# Editing a minibinder against a DDE Tnp4 domain-containing protein

Target sequence: MKGVTGMSVSEFQELEEKFEKKLKKEKQKQYEKDIKKGKRERQPGGGRIGNLETAADKLFYILFYFKCYPTFDVIGLMFGLDRSNACRNVHKLIPVLNGILKDAMVLPKRQIHTTEELFEIFPVVHDLFIDATERQIQRPKNKHKQKENYSGKKKRHTKKNTIICDENKEIRYLGPTVVGKKHDYGTFTDEFPTEPPPIPPPDTPPLPGDFRFWGDPAYIGIEKDFPWLNVIIPKKKPKGKELTQYEKHLNKLISGIRVKVEHAIGGVKRFGIVSNILRNKIKDIEDKVMEISCGLWNYHVISS

Starting binder, 78 residues: MKKYESPTSLDKKDLKIVKKYAKENGVDPSSLFYMDDDDDDDYRPRPGDENSLFILKFLYLLAQGMTIREAFEEIEKE

All structures and binding outcomes here are computed predictions, not measurements.

## p.Asn25Ser + p.Leu59Phe

Problem: Binder Asn25 in helix 1 and Leu59 in helix 2 both rest on target Leu77, and Leu59 also meets target Met78. Is this variant predicted to gain or lose affinity?

Solution: It is predicted to lose affinity, and no reliable pose emerges. Serine may fall short of Leu77, or phenylalanine may crowd the patch. The starting binder remains the current lead.

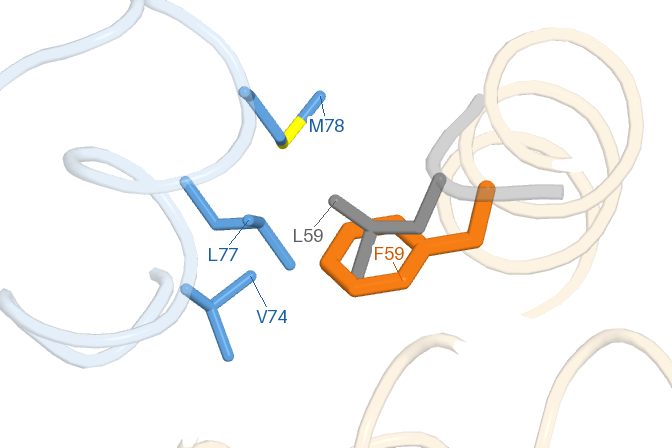
p.Leu59Phe near target Val74, Leu77 and Met78, with the old side chain gray, the new one orange and target residues blue. Here and below, any dashes link polar atoms that lie close in one sampled model; the text goes by what most predictions agree on, which may be fewer bonds.

## p.Tyr21Glu + p.Tyr34Val

Problem: Binder Tyr21 in helix 1 lies against target Leu77, while loop residue Tyr34 has no lasting contact. What's the predicted binding outcome?

Solution: A reduction, so the edits are dropped. The binder's placement becomes uncertain. A charged glutamate is plausibly a poor partner for leucine, though the loop edit could contribute.

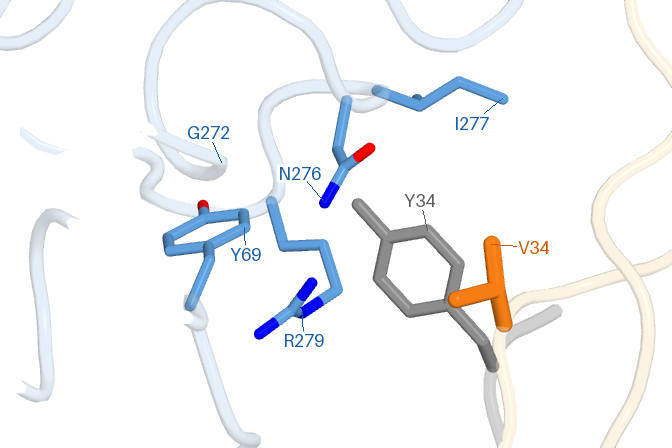
p.Tyr34Val laid onto the earlier pose, near target Tyr69, Asn276 and Ile277.

## p.Leu32Ala + p.Asp41Ser

Problem: In the binder's long loop, Leu32 grazes target Val74 and Asp41 has no regular partner. Would the binder be expected to bind better or worse?

Solution: Neither, it should be similar, and the current lead stays. The pose shifts, and Ala32 forms a backbone hydrogen bond to target Thr71 while Ser41 stays free. Binder Phe33 gains target Val74 as binder Phe54 leaves target Phe64, so gains and losses may cancel.

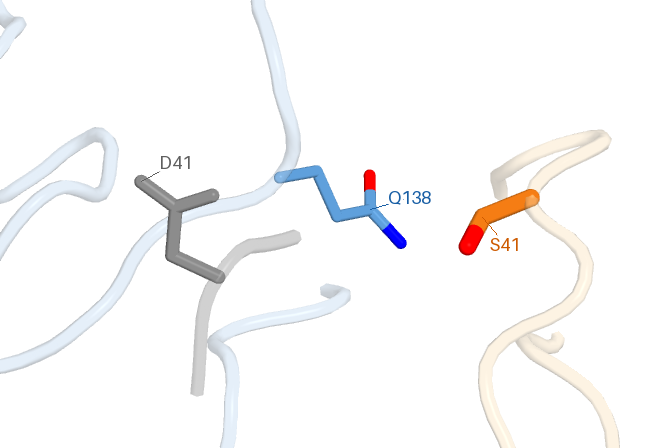
p.Asp41Ser near target Gln138, with the old binder laid onto the new pose.

## p.Tyr21Trp + p.Asp37Asn + p.Phe54Gln + p.Ile55Met

Problem: Binder Tyr21 touches target Leu77, and loop residue Asp37 brushes target Ile277. In helix 2, Phe54 meets target Val4 and Phe64, and Ile55 meets target Phe64, Val74 and Met78. Are the edits predicted to be favourable or unfavourable?

Solution: Unfavourable, and none is kept. No dependable pose is found. Reshaping several hydrophobic contacts at once, one with a polar glutamine, probably spoils the fit.

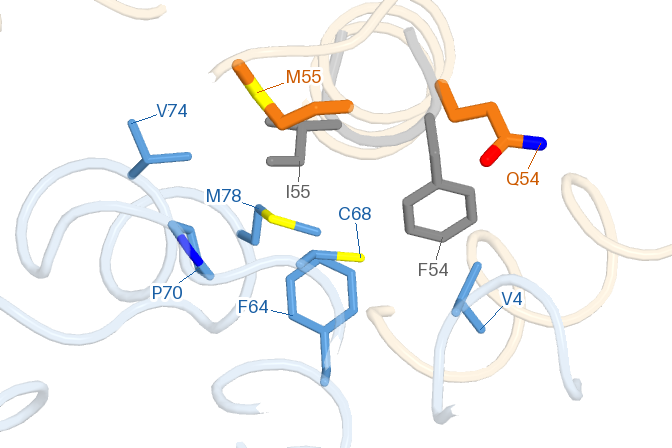
p.Phe54Gln + p.Ile55Met laid onto the earlier pose, near target Val4, Phe64, Val74 and Met78.

## p.Asp41Tyr + p.Phe72Arg

Problem: Binder Asp41 is unengaged, and Phe72 in helix 3 sits against target Phe60. Do these edits strengthen the predicted hold?

Solution: Yes, greatly, and this variant becomes the current lead. In a shifted pose, Tyr41 lies against target Arg139 and hydrogen-bonds to it. Arg72 keeps target Phe60 and adds a salt bridge to target Asp57, while binder Glu50 pairs with target Lys67. Arginine's long, charge-tipped chain seems suited to an aromatic ring beside an acid, but neither edit is tested alone.

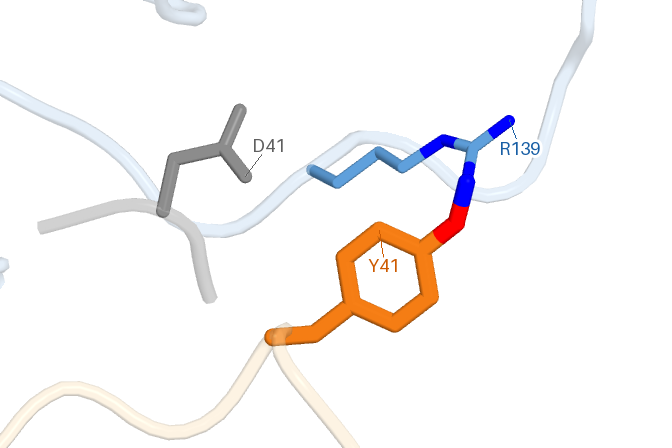
p.Asp41Tyr beside target Arg139, with the old binder laid onto the new pose.

## p.Tyr21Val + p.Tyr41Glu + p.Phe54Gly + p.Ile68Met

Problem: Binder Tyr21 contacts target Leu77, Tyr41 holds target Arg139, Phe54 covers target Gly3, Val4 and Cys68, and Ile68 in helix 3 meets target Phe79. Does predicted affinity rise or fall?

Solution: It falls sharply, and the variant is discarded. The complex has no trustworthy pose. Removing three aromatic rings probably strips away packing, and glycine may also loosen helix 2.

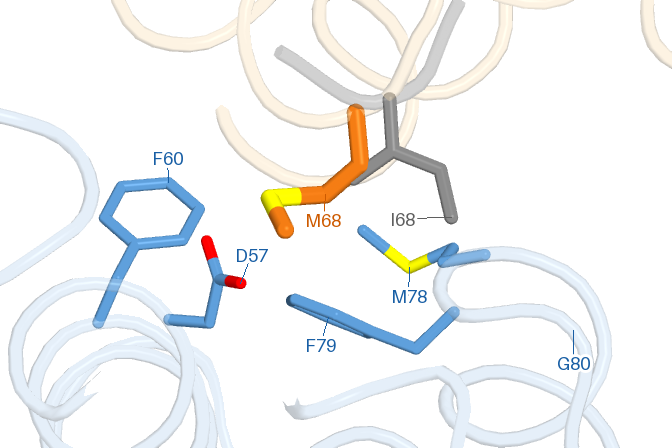
p.Ile68Met near target Phe60, Met78 and Phe79.

## p.Ser31Ala + p.Leu62Val + p.Arg72Asn + p.Glu76Arg

Problem: Binder loop residue Ser31 skims target Val74, and Leu62 in helix 2 touches target Met78. In helix 3, Arg72 engages target Asp57 and Phe60, while Glu76 lies against target Met1 with a backbone hydrogen bond. What happens to predicted binding?

Solution: It declines, so the current lead stands. Ala31 and Val62 make no lasting contact. Asn72 touches target Phe60 and Phe79, and Arg76 keeps Met1 while taking over the Asp57 salt bridge. Moving the charge may not make up for lost packing, including that on Met78.

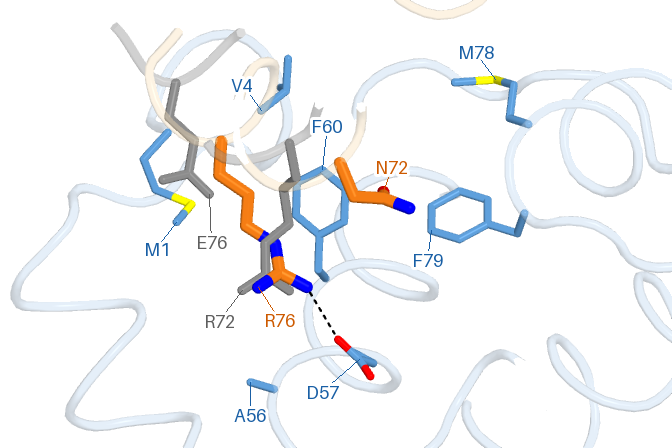
p.Arg72Asn + p.Glu76Arg near target Met1, Asp57, Phe60 and Phe79.

## p.Tyr41Asp + p.Tyr43Trp + p.Ile55Trp + p.Leu59Val

Problem: Binder loop residues Tyr41 and Tyr43 touch target Arg139 and Ile277, respectively. Ile55 meets target Phe64, Cys68 and Pro70, and Leu59 meets target Leu77 and Met78. Should the variant bind better or worse?

Solution: Worse, by the prediction, and it is set aside. Trp43 adds target Gln136, and Trp55 adds target Tyr69 and Val74. However, Asp41 releases Arg139 and Val59 misses Met78. The added bulk apparently fails to offset those losses.

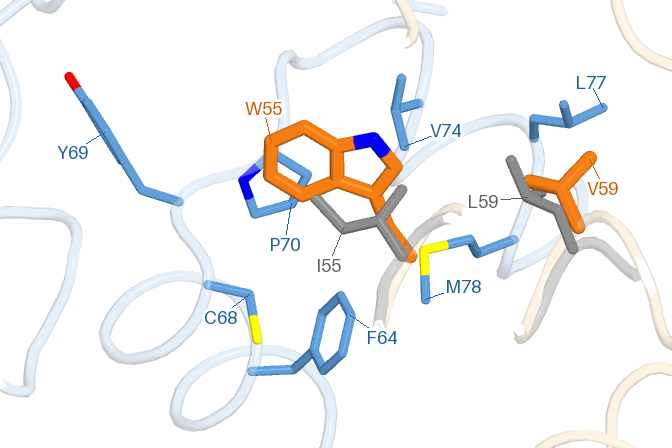
p.Ile55Trp + p.Leu59Val near target Phe64, Pro70, Val74, Leu77 and Met78.

## p.Leu32Phe + p.Leu62Val

Problem: Binder Leu32 now rests on target Val74, and Leu62 on target Met78. Is this pair expected to help or hurt binding?

Solution: It is expected to hurt, so both leucines stay. Phe32 keeps Val74, but Val62 hardly reaches Met78, and binder Tyr43 loses target Ile277. Valine again looks too short at position 62, although it is never the only edit.

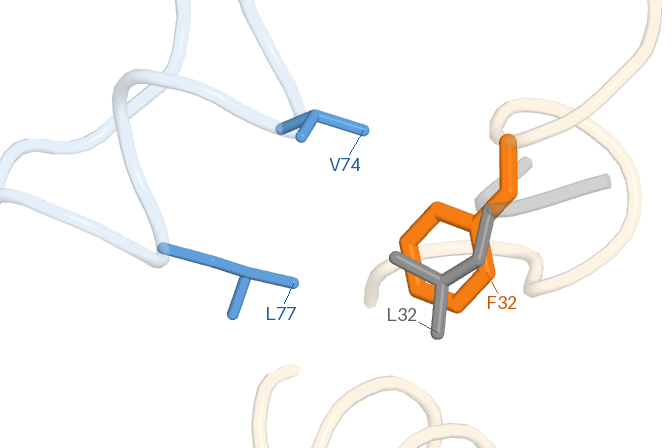
p.Leu32Phe near target Val74 and Leu77.

## p.Leu62Tyr + p.Glu76Pro

Problem: Binder Leu62 contacts target Met78, and Glu76 holds target Met1 through packing and a backbone hydrogen bond. Does this variant tighten the modelled grip?

Solution: No, predicted binding gets much weaker, and the current lead is unchanged. Tyr62 still touches Met78, but Pro76 lets go of Met1, and binder Glu50 loses target Lys67. Proline lacks a backbone NH and may distort the end of helix 3, though tyrosine's bulk could also matter.

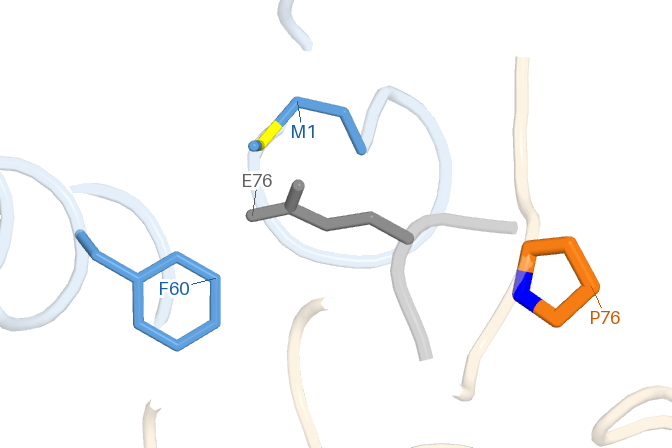
p.Glu76Pro near target Met1 and Phe60.

## p.Leu32Ala + p.Phe58Met

Problem: Binder Leu32 touches target Val74, while Phe58 in helix 2 touches target Met78. Is affinity predicted to go up or down?

Solution: Up, making this the current lead. The pose shifts and Ala32 sits free, while Met58 reaches target Val4, Phe60 and Phe64 as well as Met78. Binder Asn51 gains a hydrogen bond to the backbone of target Arg270, and binder Tyr41 leaves target Arg139. Flexible methionine may fit this hydrophobic cluster better than a rigid ring, though its effect is not isolated.

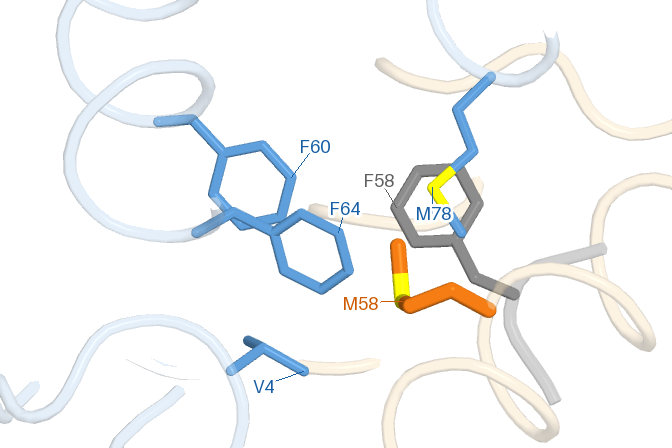
p.Phe58Met among target Val4, Phe60, Phe64 and Met78.

## p.Ala22Leu + p.Tyr41Glu + p.Ile68Val + p.Arg69Tyr

Problem: Binder Ala22 in helix 1 grazes target Leu77, and Tyr41 is now unpaired. Ile68 touches target Asn51, Phe60, Met78 and Phe79. Its neighbour Arg69 forms a salt bridge with target Asp57 and a hydrogen bond to the backbone of target Gly50. What's the computed outcome?

Solution: An improvement, and the variant becomes the current lead. The pose moves again. Leu22 still only grazes Leu77, Glu41 is free, and Val68 keeps Met78 and Phe79. Tyr69 lies against target Asp57, Phe60 and Phe79 and hydrogen-bonds to the backbone of target Asn51. Its ring may use space freed by the smaller valine, but the edits cannot be credited separately.

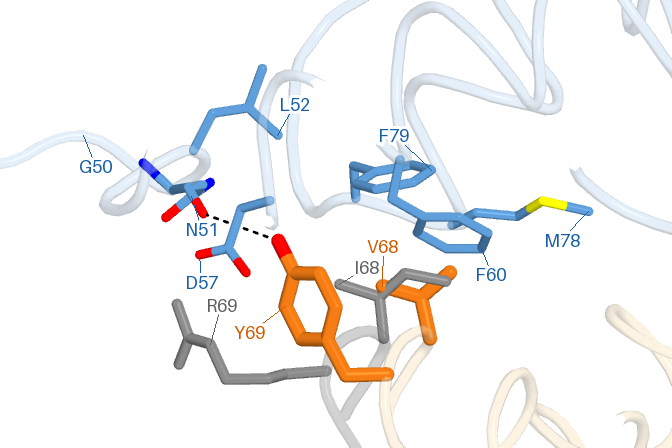
p.Ile68Val + p.Arg69Tyr near target Asn51, Asp57, Phe60, Met78 and Phe79.

## p.Glu41Ala + p.Glu50Lys

Problem: Binder Glu41 has no steady partner, while Glu50 in helix 2 forms a salt bridge with target Lys67. Would predicted binding be better or worse?

Solution: Neither, it looks similar, and the edits are not kept. Ala41 touches target Gln138 and makes a backbone hydrogen bond to it, while Lys50 disengages. Either the salt bridge is worth little or the new contact compensates.

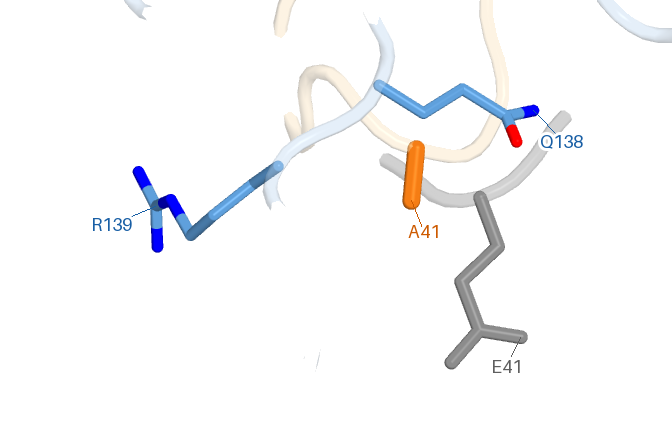
p.Glu41Ala near target Gln138 and Arg139.

## p.Tyr43Val + p.Asn51Gln + p.Phe54Gln + p.Glu76Leu

Problem: Binder Tyr43 hydrogen-bonds to target Asn276 and touches target Ile277. Binder Asn51 in helix 2 hydrogen-bonds to target Lys67 and Arg270. Phe54 covers target Gly3 and Val4, and Glu76 meets target Met1. Is the predicted effect favourable or unfavourable?

Solution: Unfavourable, so the current lead holds. Val43 loses its partners, and Gln51 keeps the Arg270 bond but not those to Lys67. Gln54 and Leu76 retain their neighbours. The missing hydrogen bonds and aromatic surface are plausible causes.

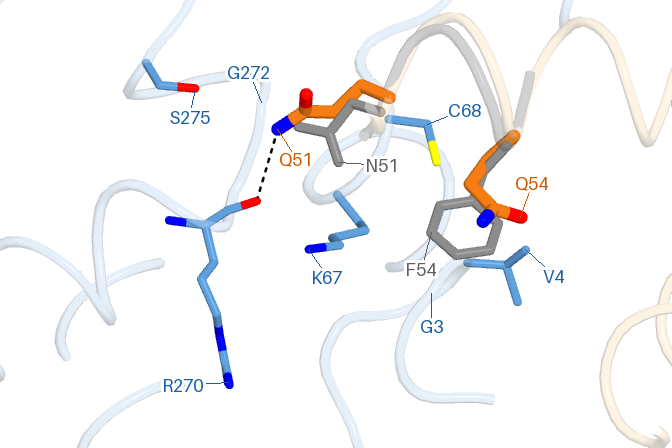
p.Asn51Gln + p.Phe54Gln near target Gly3, Val4, Lys67, Cys68 and Arg270.

## p.Tyr4Phe + p.Lys19Glu + p.Asp42Ala + p.Arg44Gln

Problem: Binder Lys19 in helix 1 and loop residues Tyr4, Asp42 and Arg44 all lack stable target contacts. Do these edits strengthen predicted binding?

Solution: No, it stays roughly where it was, and so does the current lead. The new residues are also unengaged, which probably explains the tolerance. Binder Tyr43 loses target Ile277 and binder Glu50 loses target Lys67 without evident cost.

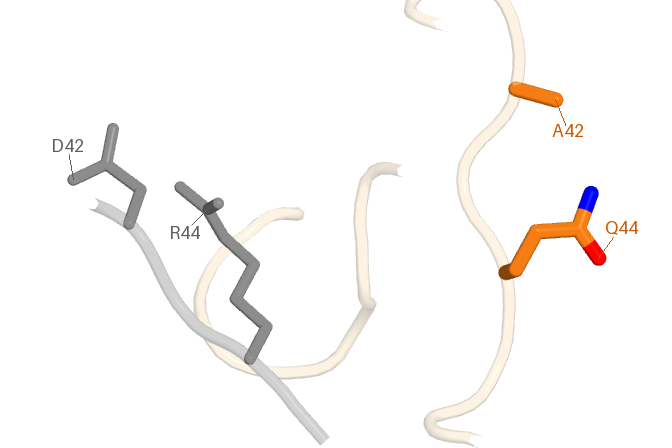
p.Asp42Ala + p.Arg44Gln, with the old binder laid onto the new pose and no target residue close enough to draw.

## The final design

The best design carries p.Ala22Leu + p.Leu32Ala + p.Asp41Glu + p.Phe58Met + p.Ile68Val + p.Arg69Tyr + p.Phe72Arg. It is predicted to bind far better than the starting binder, with a confidently modelled interface.

Final sequence: MKKYESPTSLDKKDLKIVKKYLKENGVDPSSAFYMDDDDDEDYRPRPGDENSLFILKMLYLLAQGMTVYEAREEIEKE

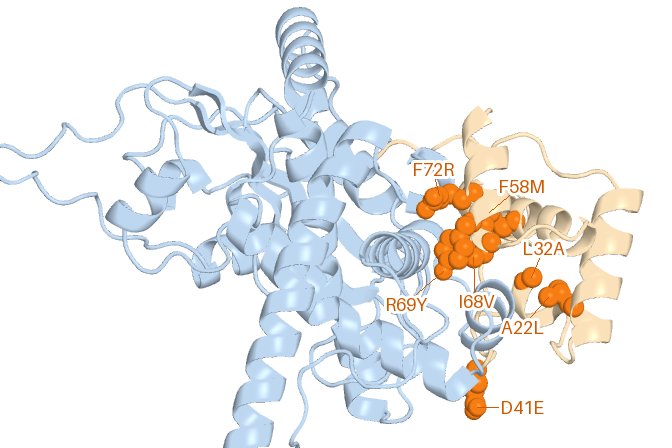
The final complex, with the target pale blue, the binder pale orange and side chains that differ from the start as orange spheres.

## What this target wants

The predictions favour hydrophobic coverage of target Val4, Phe60, Phe64, Leu77, Met78 and Phe79. On the binder, that means flexible Met58, leucines at 59 and 62, compact Val68 beside aromatic Tyr69, and rings at 21 and 54. Ile55 covers target Cys68 and Pro70. Long-chained Arg72 ends up against target Met1 and Phe60, without its earlier salt bridge.

At the edges, the predictions favour binder Asn51 hydrogen-bonding to target Lys67 and Arg270, and binder Tyr43 to target Asn276. Binder positions 41 and 50 appear more forgiving.

Edits came in groups, so the cautions are inferences. The predictions argue against replacing binder Tyr21 or Phe54, shortening Leu59 or Leu62 to valine, putting proline at 76, and assuming that a bulkier side chain will hold better simply because it touches more.